Target, a large polyvalent protein associated domain-containing protein from bacteria: MSADGKKKYKIRHAAQQVAQRVKEDYPQVKTEIDFETIEAGEDAYVWITVDTPDLIDDVRAAACNYAGDFWEAEDIFIVPRMR
Starting binder, a nanobody: QVQLQESGGGLVQAGGSLRLSCAASGGTSSLSVMAWFRQAPGKAREFAAGISLSDGSTDYEDSVKGRFTISRDNAKNTMYLQMNSLKPEDTAVYYCAAPTYNPPGRARNEDVWAYWGKGTQVTVSS

Here is the predicted structure of the unmutated complex.
């Protein structure tokens, strides 16, 4: 596997872990992983649909914590996106 | 556990200046970046300026570049936004933001920032 292919696998895995962790804490949310609409320097979006507006700040903070593990440990920029 | 408090907003005529402050307190030991966002009436909250607390590097949205200057005072845990040559389109609530972890790239997306102040209103009259 090429170095580029290893990075793409790590990015996909990281995005899947962030989405999974958010859904474990907030089972009512829906998530979608997006590699297409990212900006330069971003690796993936995890779109998080929150039907309960009162929870958006809590869900954002949790998503930041989970994505942050990959920011710090692996230099992989998973970006949560609230909707 | 980071708490953020903005101050310095107000009413100013076009062409004028304001200086905003953001005092950070609580668990600030791991803070490495801070940013200003702004929300104009009827619009989404958008990145305005960011600063690295470790090396002082800055990032500006194009519409404010050359007019706004972000700075910090590490001894006071305070970030500043000097706003010069203000225009009516700069009217917004200005928010201070901090992340849980240091993002590896440009962190202009509001959803990367876990901690927010309550905001301070800036109104620029024509």
């Amino acid at each position: 596997m090429s170095a580029d292919g290893k990075k793409k696998y790590k990015i996909r895995h990281a995005a899947q872990q962030v989405a999974q962790r958010v859904k474990e804490d907030y089972p009512q949310v829906k998530t979608e992983i997006d590699f297409e609409t990212i900006e330069a320097g971003e690796d993936a979006y995890v779109w998080i649909t929150v039907d309960t507006p009162d929870l958006i700040d809590d869900v954002r903070a949790a998503a930041c914590n989970y994505a942050g593990d990959f920011w710090e440990a692996e230099d992989i920029f998973i970006v949560p996106r609230m909707r | 556990q980071v708490q953020l408090q903005e101050s310095g907003g107000g009413l100013v005529q076009a062409g004028g200046s304001l200086r905003l402050s953001c005092a950070a307190s609580g668990g600030t030991s791991s803070l490495s970046v801070m940013a200003w966002f702004r929300q104009a009436p009827g619009k989404a909250r958008e990145f305005a300026a960011g600063i690295s607390l470790s090396d002082g590097s800055t990032d500006y949205e194009d519409s404010v570049k050359g007019r706004f200057t972000i700075s910090r005072d590490n001894a006071k845990n305070t970030m500043y936004l000097q706003m010069n040559s203000l225009k009516p389109e700069d009217t917004a609530v200005y928010y201070c933001a901090a992340p849980t972890y240091n993002p590896p790239g440009r962190a202009r997306n509001e959803d990367v920032w876990a901690y927010w102040g309550k905001g301070t209103q800036v109104t620029v009259s024509s």

The site on the target combines three surfaces. Helices offer D57, R60, A61, C64, N65, G68, D69, W71 and E72; strands offer V79, P80 and R81; loops offer E39 to D43 and D75 to F77. It is a mixed patch, with exposed aromatics (W71, F77) beside acids (D43, E72, D75) and arginines (R60, R81).

The binder meets it mostly through its long third loop, CDR3, where every swap below sits. Numbering runs straight along each chain. At the start, binder Y101, P103, P104 and V112 cover the W71 side, while D111 pairs with target R60.

Structures and outcomes alike are computed, the outcomes from scores of the modelled interfaces; nothing here is measured. Each round alters the best design so far, and swaps are kept only if the result ranks higher.

## Round 1: positions 103, 104 and 109

What happens with P to F at position 103, P to Q at position 104 and N to M at position 109?

Prediction: a large loss, so the starting design stays. Both prolines rest against the target's W71 and F77, and N109 lies against V79 and R81. With the swaps, the model finds no placement it can trust, so no new contacts can be read. Nothing shows which swap is to blame.

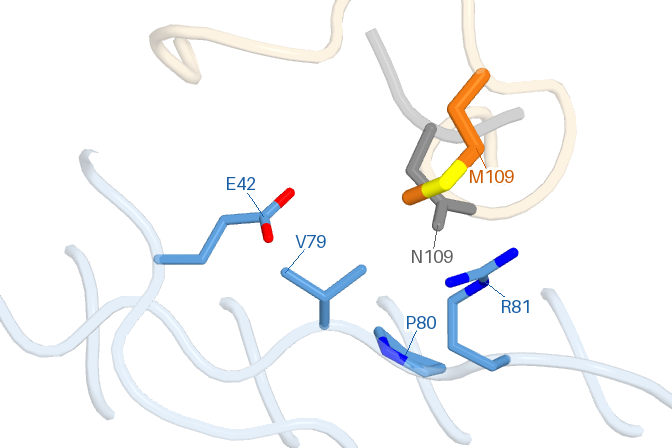
N to M at position 109, old side chain gray and new one orange, with the target's E42, V79, P80 and R81 in blue. Each close-up shows one of several predicted models, with close polar atoms joined by dashes; the text counts only contacts that most of the models share.

## Round 2: positions 102, 105 and 109

Now N to I at position 102, G to S at position 105 and N to Y at position 109. Does the trio help?

Prediction: it ranks far lower, and none of it is kept. N102 gives a backbone H-bond to target E72, G105 makes only slight contact with F77, and N109 lies against V79 and R81. The new arrangement is too uncertain to interpret. Tyrosine is much larger than asparagine, which may crowd position 109.

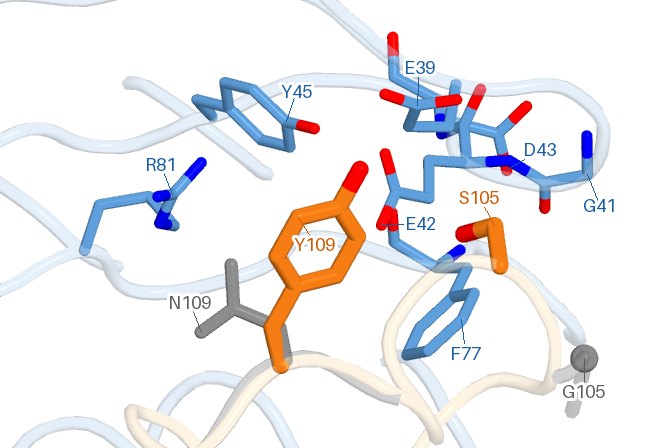
N to Y at position 109 and G to S at position 105, laid onto the earlier design's pose, near the target's E42, F77 and R81.

## Round 3: positions 105 and 112

One side chain grows and one shrinks: G to R at position 105, V to A at position 112. What does the score make of them?

Prediction: far inferior by the score; the start remains the best design so far. G105 has little contact to lose, whereas V112 rests against the target's W71 and F77. Neither replacement gets a dependable position, so the contacts cannot separate their effects.

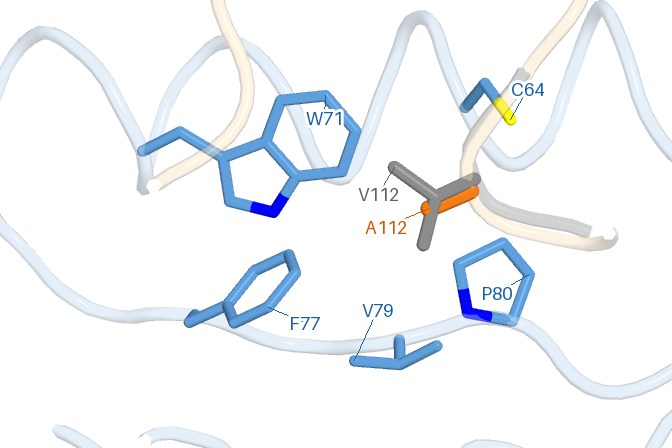
V to A at position 112, with the target's C64, W71, F77 and V79 among the residues drawn.

## Round 4: positions 106 and 109

Can R to M at position 106 and N to Q at position 109 improve matters?

Prediction: the pair is strongly harmful and is dropped. R106 only brushes target F77, while N109 has fuller contact with V79 and R81. Again the modelled placement is unreliable. Glutamine keeps asparagine's polarity but is longer, so size may matter at 109.

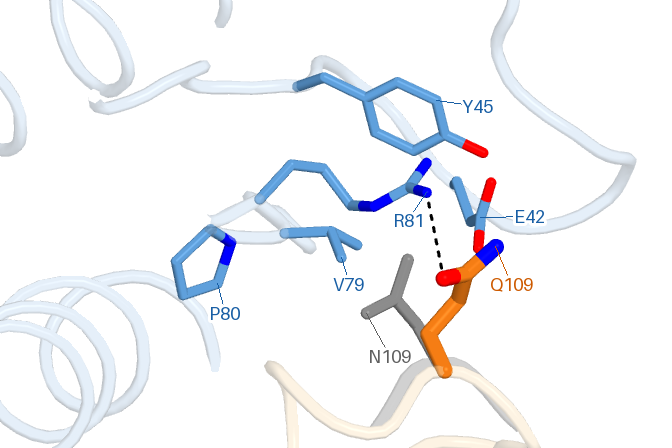
N to Q at position 109, with the target's E42, Y45, V79, P80 and R81 drawn.

## Round 5: positions 105 and 113

Here G to R at position 105 comes with W to Y at position 113. Ahead or behind?

Prediction: ahead, and both swaps are carried forward. G105 had only slight contact with F77. R105 forms salt bridges with the target's D43 and D75, H-bonds to the backbone of G41 and D75, and lies against G41 and F77. Position 113 touches R60 and C64 lightly before and after. Positive arginine beside two acids is a likely source of the gain, though the swaps are not tested apart.

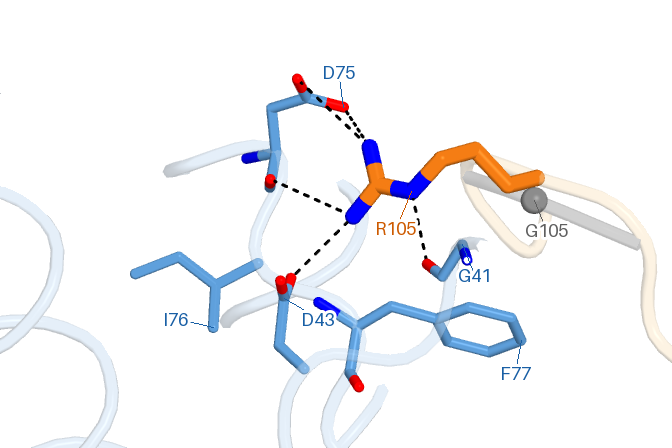
G to R at position 105, with the target's G41, D43, D75, I76 and F77 drawn.

## Round 6: positions 102 and 112

To that design, add N to D at position 102 and V to A at position 112. What follows?

Prediction: a gain, and both are kept. On paper they give something up: D102 loses the backbone H-bond to target E72, and A112 has only light contact where V112 rested firmly on W71 and F77. Neighbors make up ground, with T100 reaching N65, P103 regaining W71 and A114 regaining C64. The smaller alanine may let them settle closer in this background; the same swap was part of the failed pair in round 3.

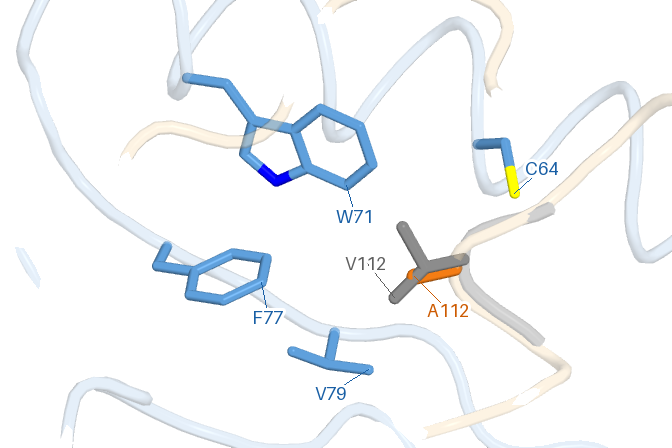
V to A at position 112, with the target's C64, W71, F77 and V79 drawn.

## Round 7: positions 106 and 111

Next come R to G at position 106 and D to Y at position 111. Is an aromatic ring a fair trade for an acid?

Prediction: this version comes out far behind and is set aside. D111 holds salt bridges with the target's R60 and R81; Y111 instead lies against V79 and R81 and H-bonds to R81. Position 106 touches F77 only lightly either way. R105 loses its H-bond to the D75 backbone, yet Y101 and Y115 gain contacts. This mixed picture does not explain so large a loss.

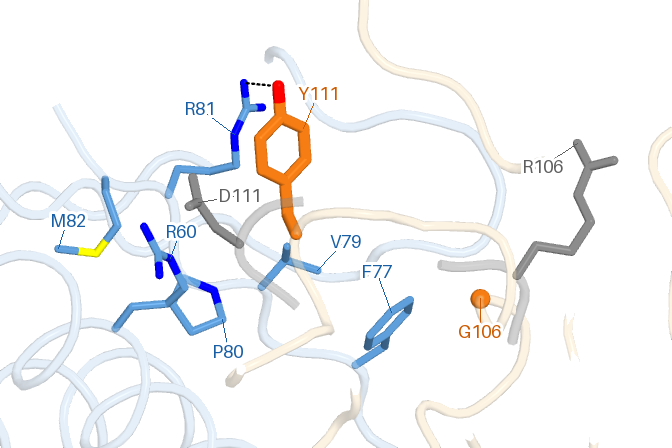
D to Y at position 111 and R to G at position 106, with the target's R60, F77, V79 and R81 among the residues drawn.

## Round 8: positions 100 and 111

How does D to Y at position 111 fare beside T to R at position 100?

Prediction: it ranks far lower, leaving the best design so far unchanged. T100 rests against target N65, and D111 pairs with R60 and R81. The replacements have no reliable modelled position, so the contacts offer no explanation.

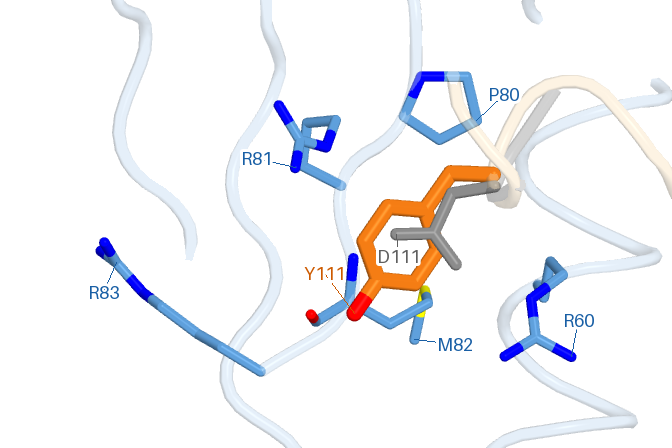
D to Y at position 111, laid onto the earlier design's pose, with the target's R60, P80, R81, M82 and R83 drawn.

## Round 9: positions 99 and 111

And D to Y at position 111 beside P to R at position 99?

Prediction: a plain loss, so neither is kept. Position 99 touches target W71 only slightly in both versions. Y111 gives up the salt bridges to R60 and R81 but keeps hold of R81 and adds V79. Nearby, Y115 gains A61 and N65, while T100 loses N65 and P103 loses F77. Contacts come and go, with no clear culprit.

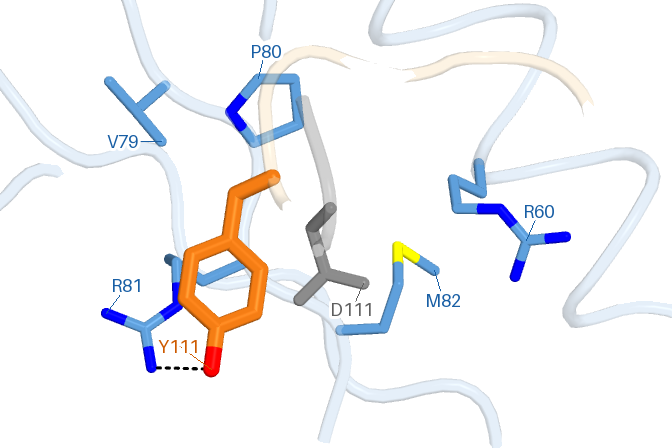
D to Y at position 111, with the target's R60, V79, P80, R81 and M82 drawn.

## Round 10: positions 99, 100 and 111

What if P to R at position 99, T to R at position 100 and D to Y at position 111 are made together?

Prediction: a large gain, and all three are carried forward. Y111 again lies against V79 and R81, with an H-bond to R81. D102 regains its backbone H-bond to target E72, despite the two like charges sitting close, and P104 reaches D75. Rounds 8 and 9 each lack one arginine, so beside Y111 each arginine adds to the predicted result when the other is present. Yet R99 has no steady target contact and R100 only light contact with N65 and E72, so the contacts do not explain why.

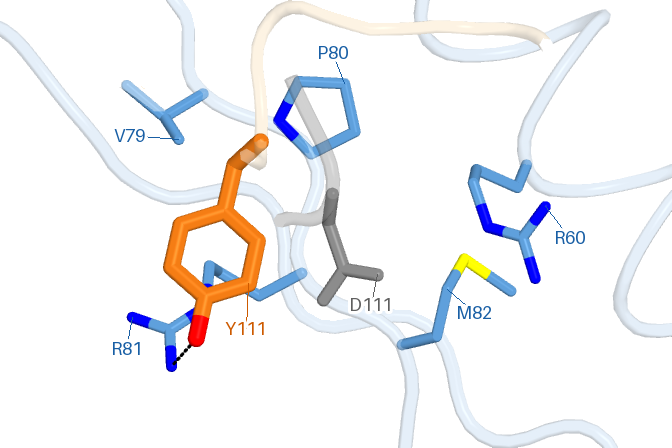
D to Y at position 111, with the target's R60, V79, P80, R81 and M82 drawn.

## Round 11: positions 102 and 109

Do D to L at position 102 and N to M at position 109 suit this new background?

Prediction: no, they are very harmful, and neither stays. D102 offers the backbone H-bond to target E72; N109 now H-bonds to E42 and rests on F77. With both changed, the pose cannot be trusted. Methionine cannot replace asparagine's side-chain H-bonding, a possible part of the cost.

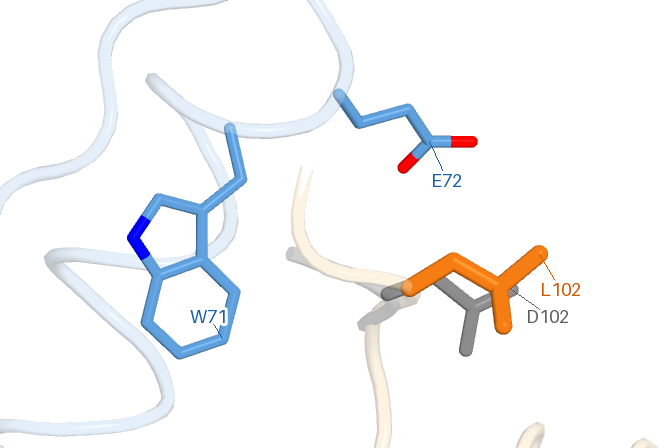
D to L at position 102, with the target's W71 and E72 drawn.

## Round 12: positions 103 and 104

Acids lie near the two prolines. Do P to R at position 103 and P to K at position 104 exploit them?

Prediction: the pair is far inferior by the score and is rejected. R103 does form a salt bridge with target D75, H-bonds to the backbone of W71 and E72, and keeps contact with W71. But K104 has no steady contact where P104 touched W71, D75 and F77, and D102 loses its backbone H-bond to E72. Losing P104's contacts may outweigh the added charge pairing.

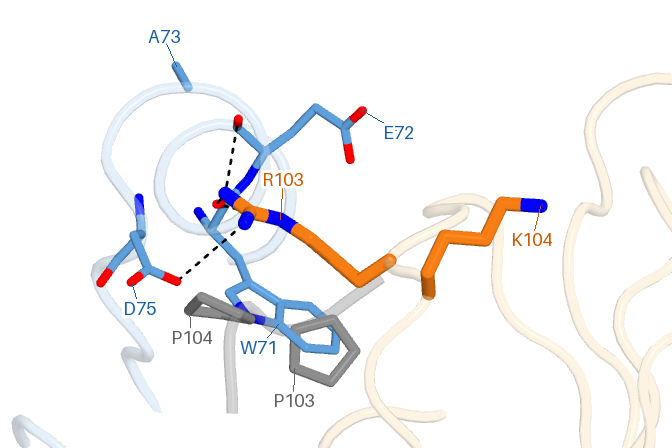
P to R at position 103 and P to K at position 104, the old binder laid onto the new pose, with the target's W71, E72, A73 and D75 drawn.

## Round 13: positions 102 and 114

Consider D to R at position 102 with A to V at position 114. Better or worse?

Prediction: much worse, and the best design so far holds. D102 sits close to like-charged E72, and A114 fits against the target's A61 and C64. The swapped version has no dependable pose. Valine's extra bulk may be unwelcome at 114, but the pair leaves that unproven.

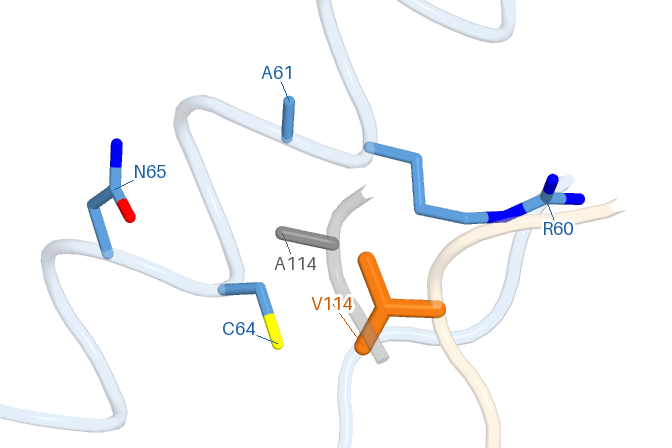
A to V at position 114, with the target's R60, A61, C64 and N65 drawn.

## Round 14: positions 105 and 111

Suppose two earlier swaps are undone: R to G at position 105 and Y to D at position 111.

Prediction: a large loss, so R105 and Y111 remain. G105 keeps only light contact with A40, losing the salt bridges to the target's D43 and D75. D111 recovers its salt bridge with R60, but the whole pose shifts and Y101 loses N65 and E72. Removing the positive charge beside two acids is a plausible cost.

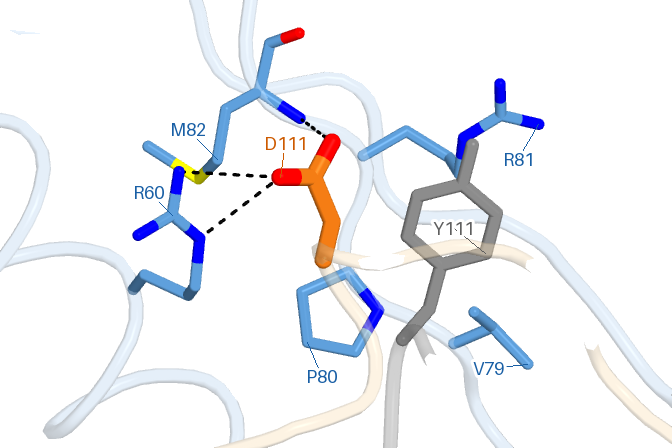
Y to D at position 111, with the target's R60, V79, P80, R81 and M82 drawn.

## Round 15: positions 102 and 112

Lysine could complement E72, and leucine could cover more surface. Do D to K at position 102 and A to L at position 112 deliver?

Prediction: the result ranks far lower, and both are discarded. K102 keeps the backbone H-bond to target E72 but gains no salt bridge. L112 rests on W71 and F77, as A112 did, and adds V79. Meanwhile R105 loses its salt bridge with D75, R106 its H-bond to the A40 backbone, and N109 its H-bond to E42. Leucine's bulk may disturb these neighbors.

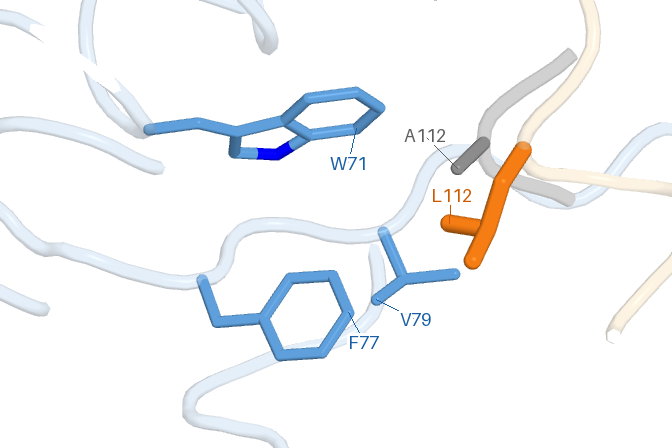
A to L at position 112, with the target's W71, F77 and V79 drawn.

## Round 16: positions 102 and 114

What of D to L at position 102 and A to K at position 114?

Prediction: far behind, with nothing carried forward. D102's backbone H-bond to E72 and A114's contact with the target's A61 and C64 are the features at stake, and no trustworthy pose replaces them. Lysine is far larger than alanine, and charged, so it may fit poorly at 114.

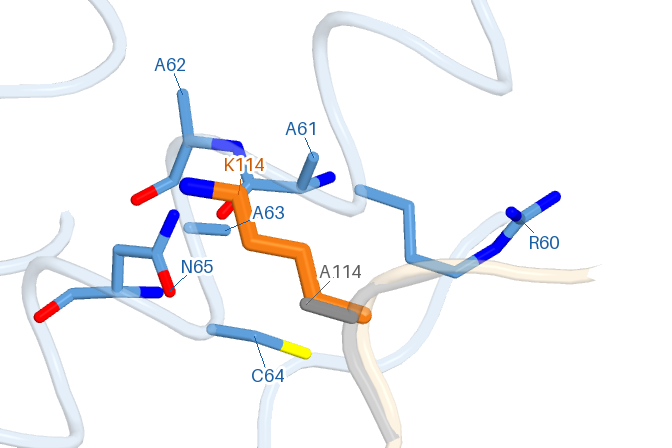
A to K at position 114, laid onto the earlier design's pose, with the target's R60, A61, C64 and N65 among the residues drawn.

## Round 17: positions 104 and 113

Both replacements are nonpolar: P to L at position 104, Y to F at position 113. Does that suit the site?

Prediction: a large loss; P104 and Y113 stay. L104 has no steady target contact, whereas P104 touched W71, D75 and F77. F113 keeps the same light contact with R60 and C64. D102 also loses its backbone H-bond to E72. Giving up P104's contacts is a likely part of the cost.

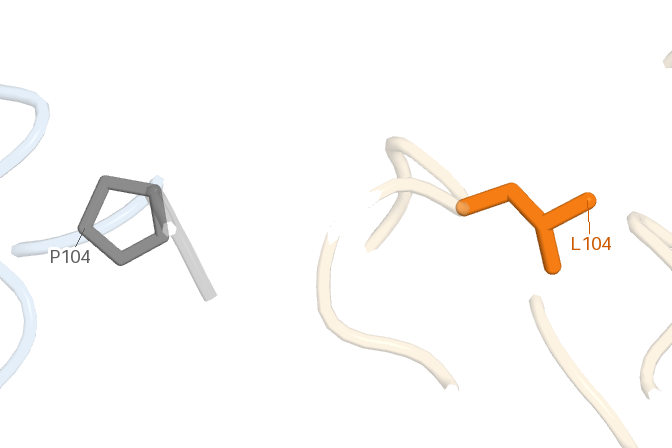
P to L at position 104, the old binder laid onto the new pose, with no target residue close enough to be drawn.

## The best design overall

The design from round 10 finishes best, with a large predicted gain over the start. It carries R99, R100, D102, R105, Y111, A112 and Y113.

Final binder: QVQLQESGGGLVQAGGSLRLSCAASGGTSSLSVMAWFRQAPGKAREFAAGISLSDGSTDYEDSVKGRFTISRDNAKNTMYLQMNSLKPEDTAVYYCAARRYDPPRRARNEYAYAYWGKGTQVTVSS

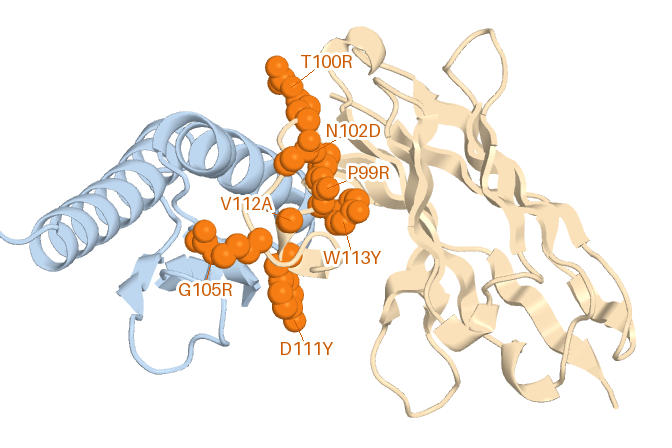
The whole final complex, target pale blue and binder pale orange, with the side chains that differ from the start as orange spheres.

## What this target wants from a binder

The predictions favor a compact, mostly nonpolar center against the target's W71 and F77, supplied by P103, P104 and A112, with Y101 alongside. Every replacement tried at either proline comes with a large loss, though always beside another swap. Position 112 depends on its surroundings: alanine fails in one background and succeeds in another.

Around that center, charge and polarity matter. At 105, a long positive side chain suits D43 and D75. At 109, asparagine is favored over methionine, glutamine and tyrosine, all larger. At 111, tyrosine is favored when both R99 and R100 are present, for reasons the contacts leave open. At 114, small alanine suits A61 and C64; valine and lysine both appear in losing pairs.

Position 102 warns against simple charge matching: aspartate sits near acidic E72 in the best design, yet neither lysine nor arginine appears in a winning pair. The predictions advise against bulk at 109 and 114, against giving up the prolines, and against judging a swap without its partners.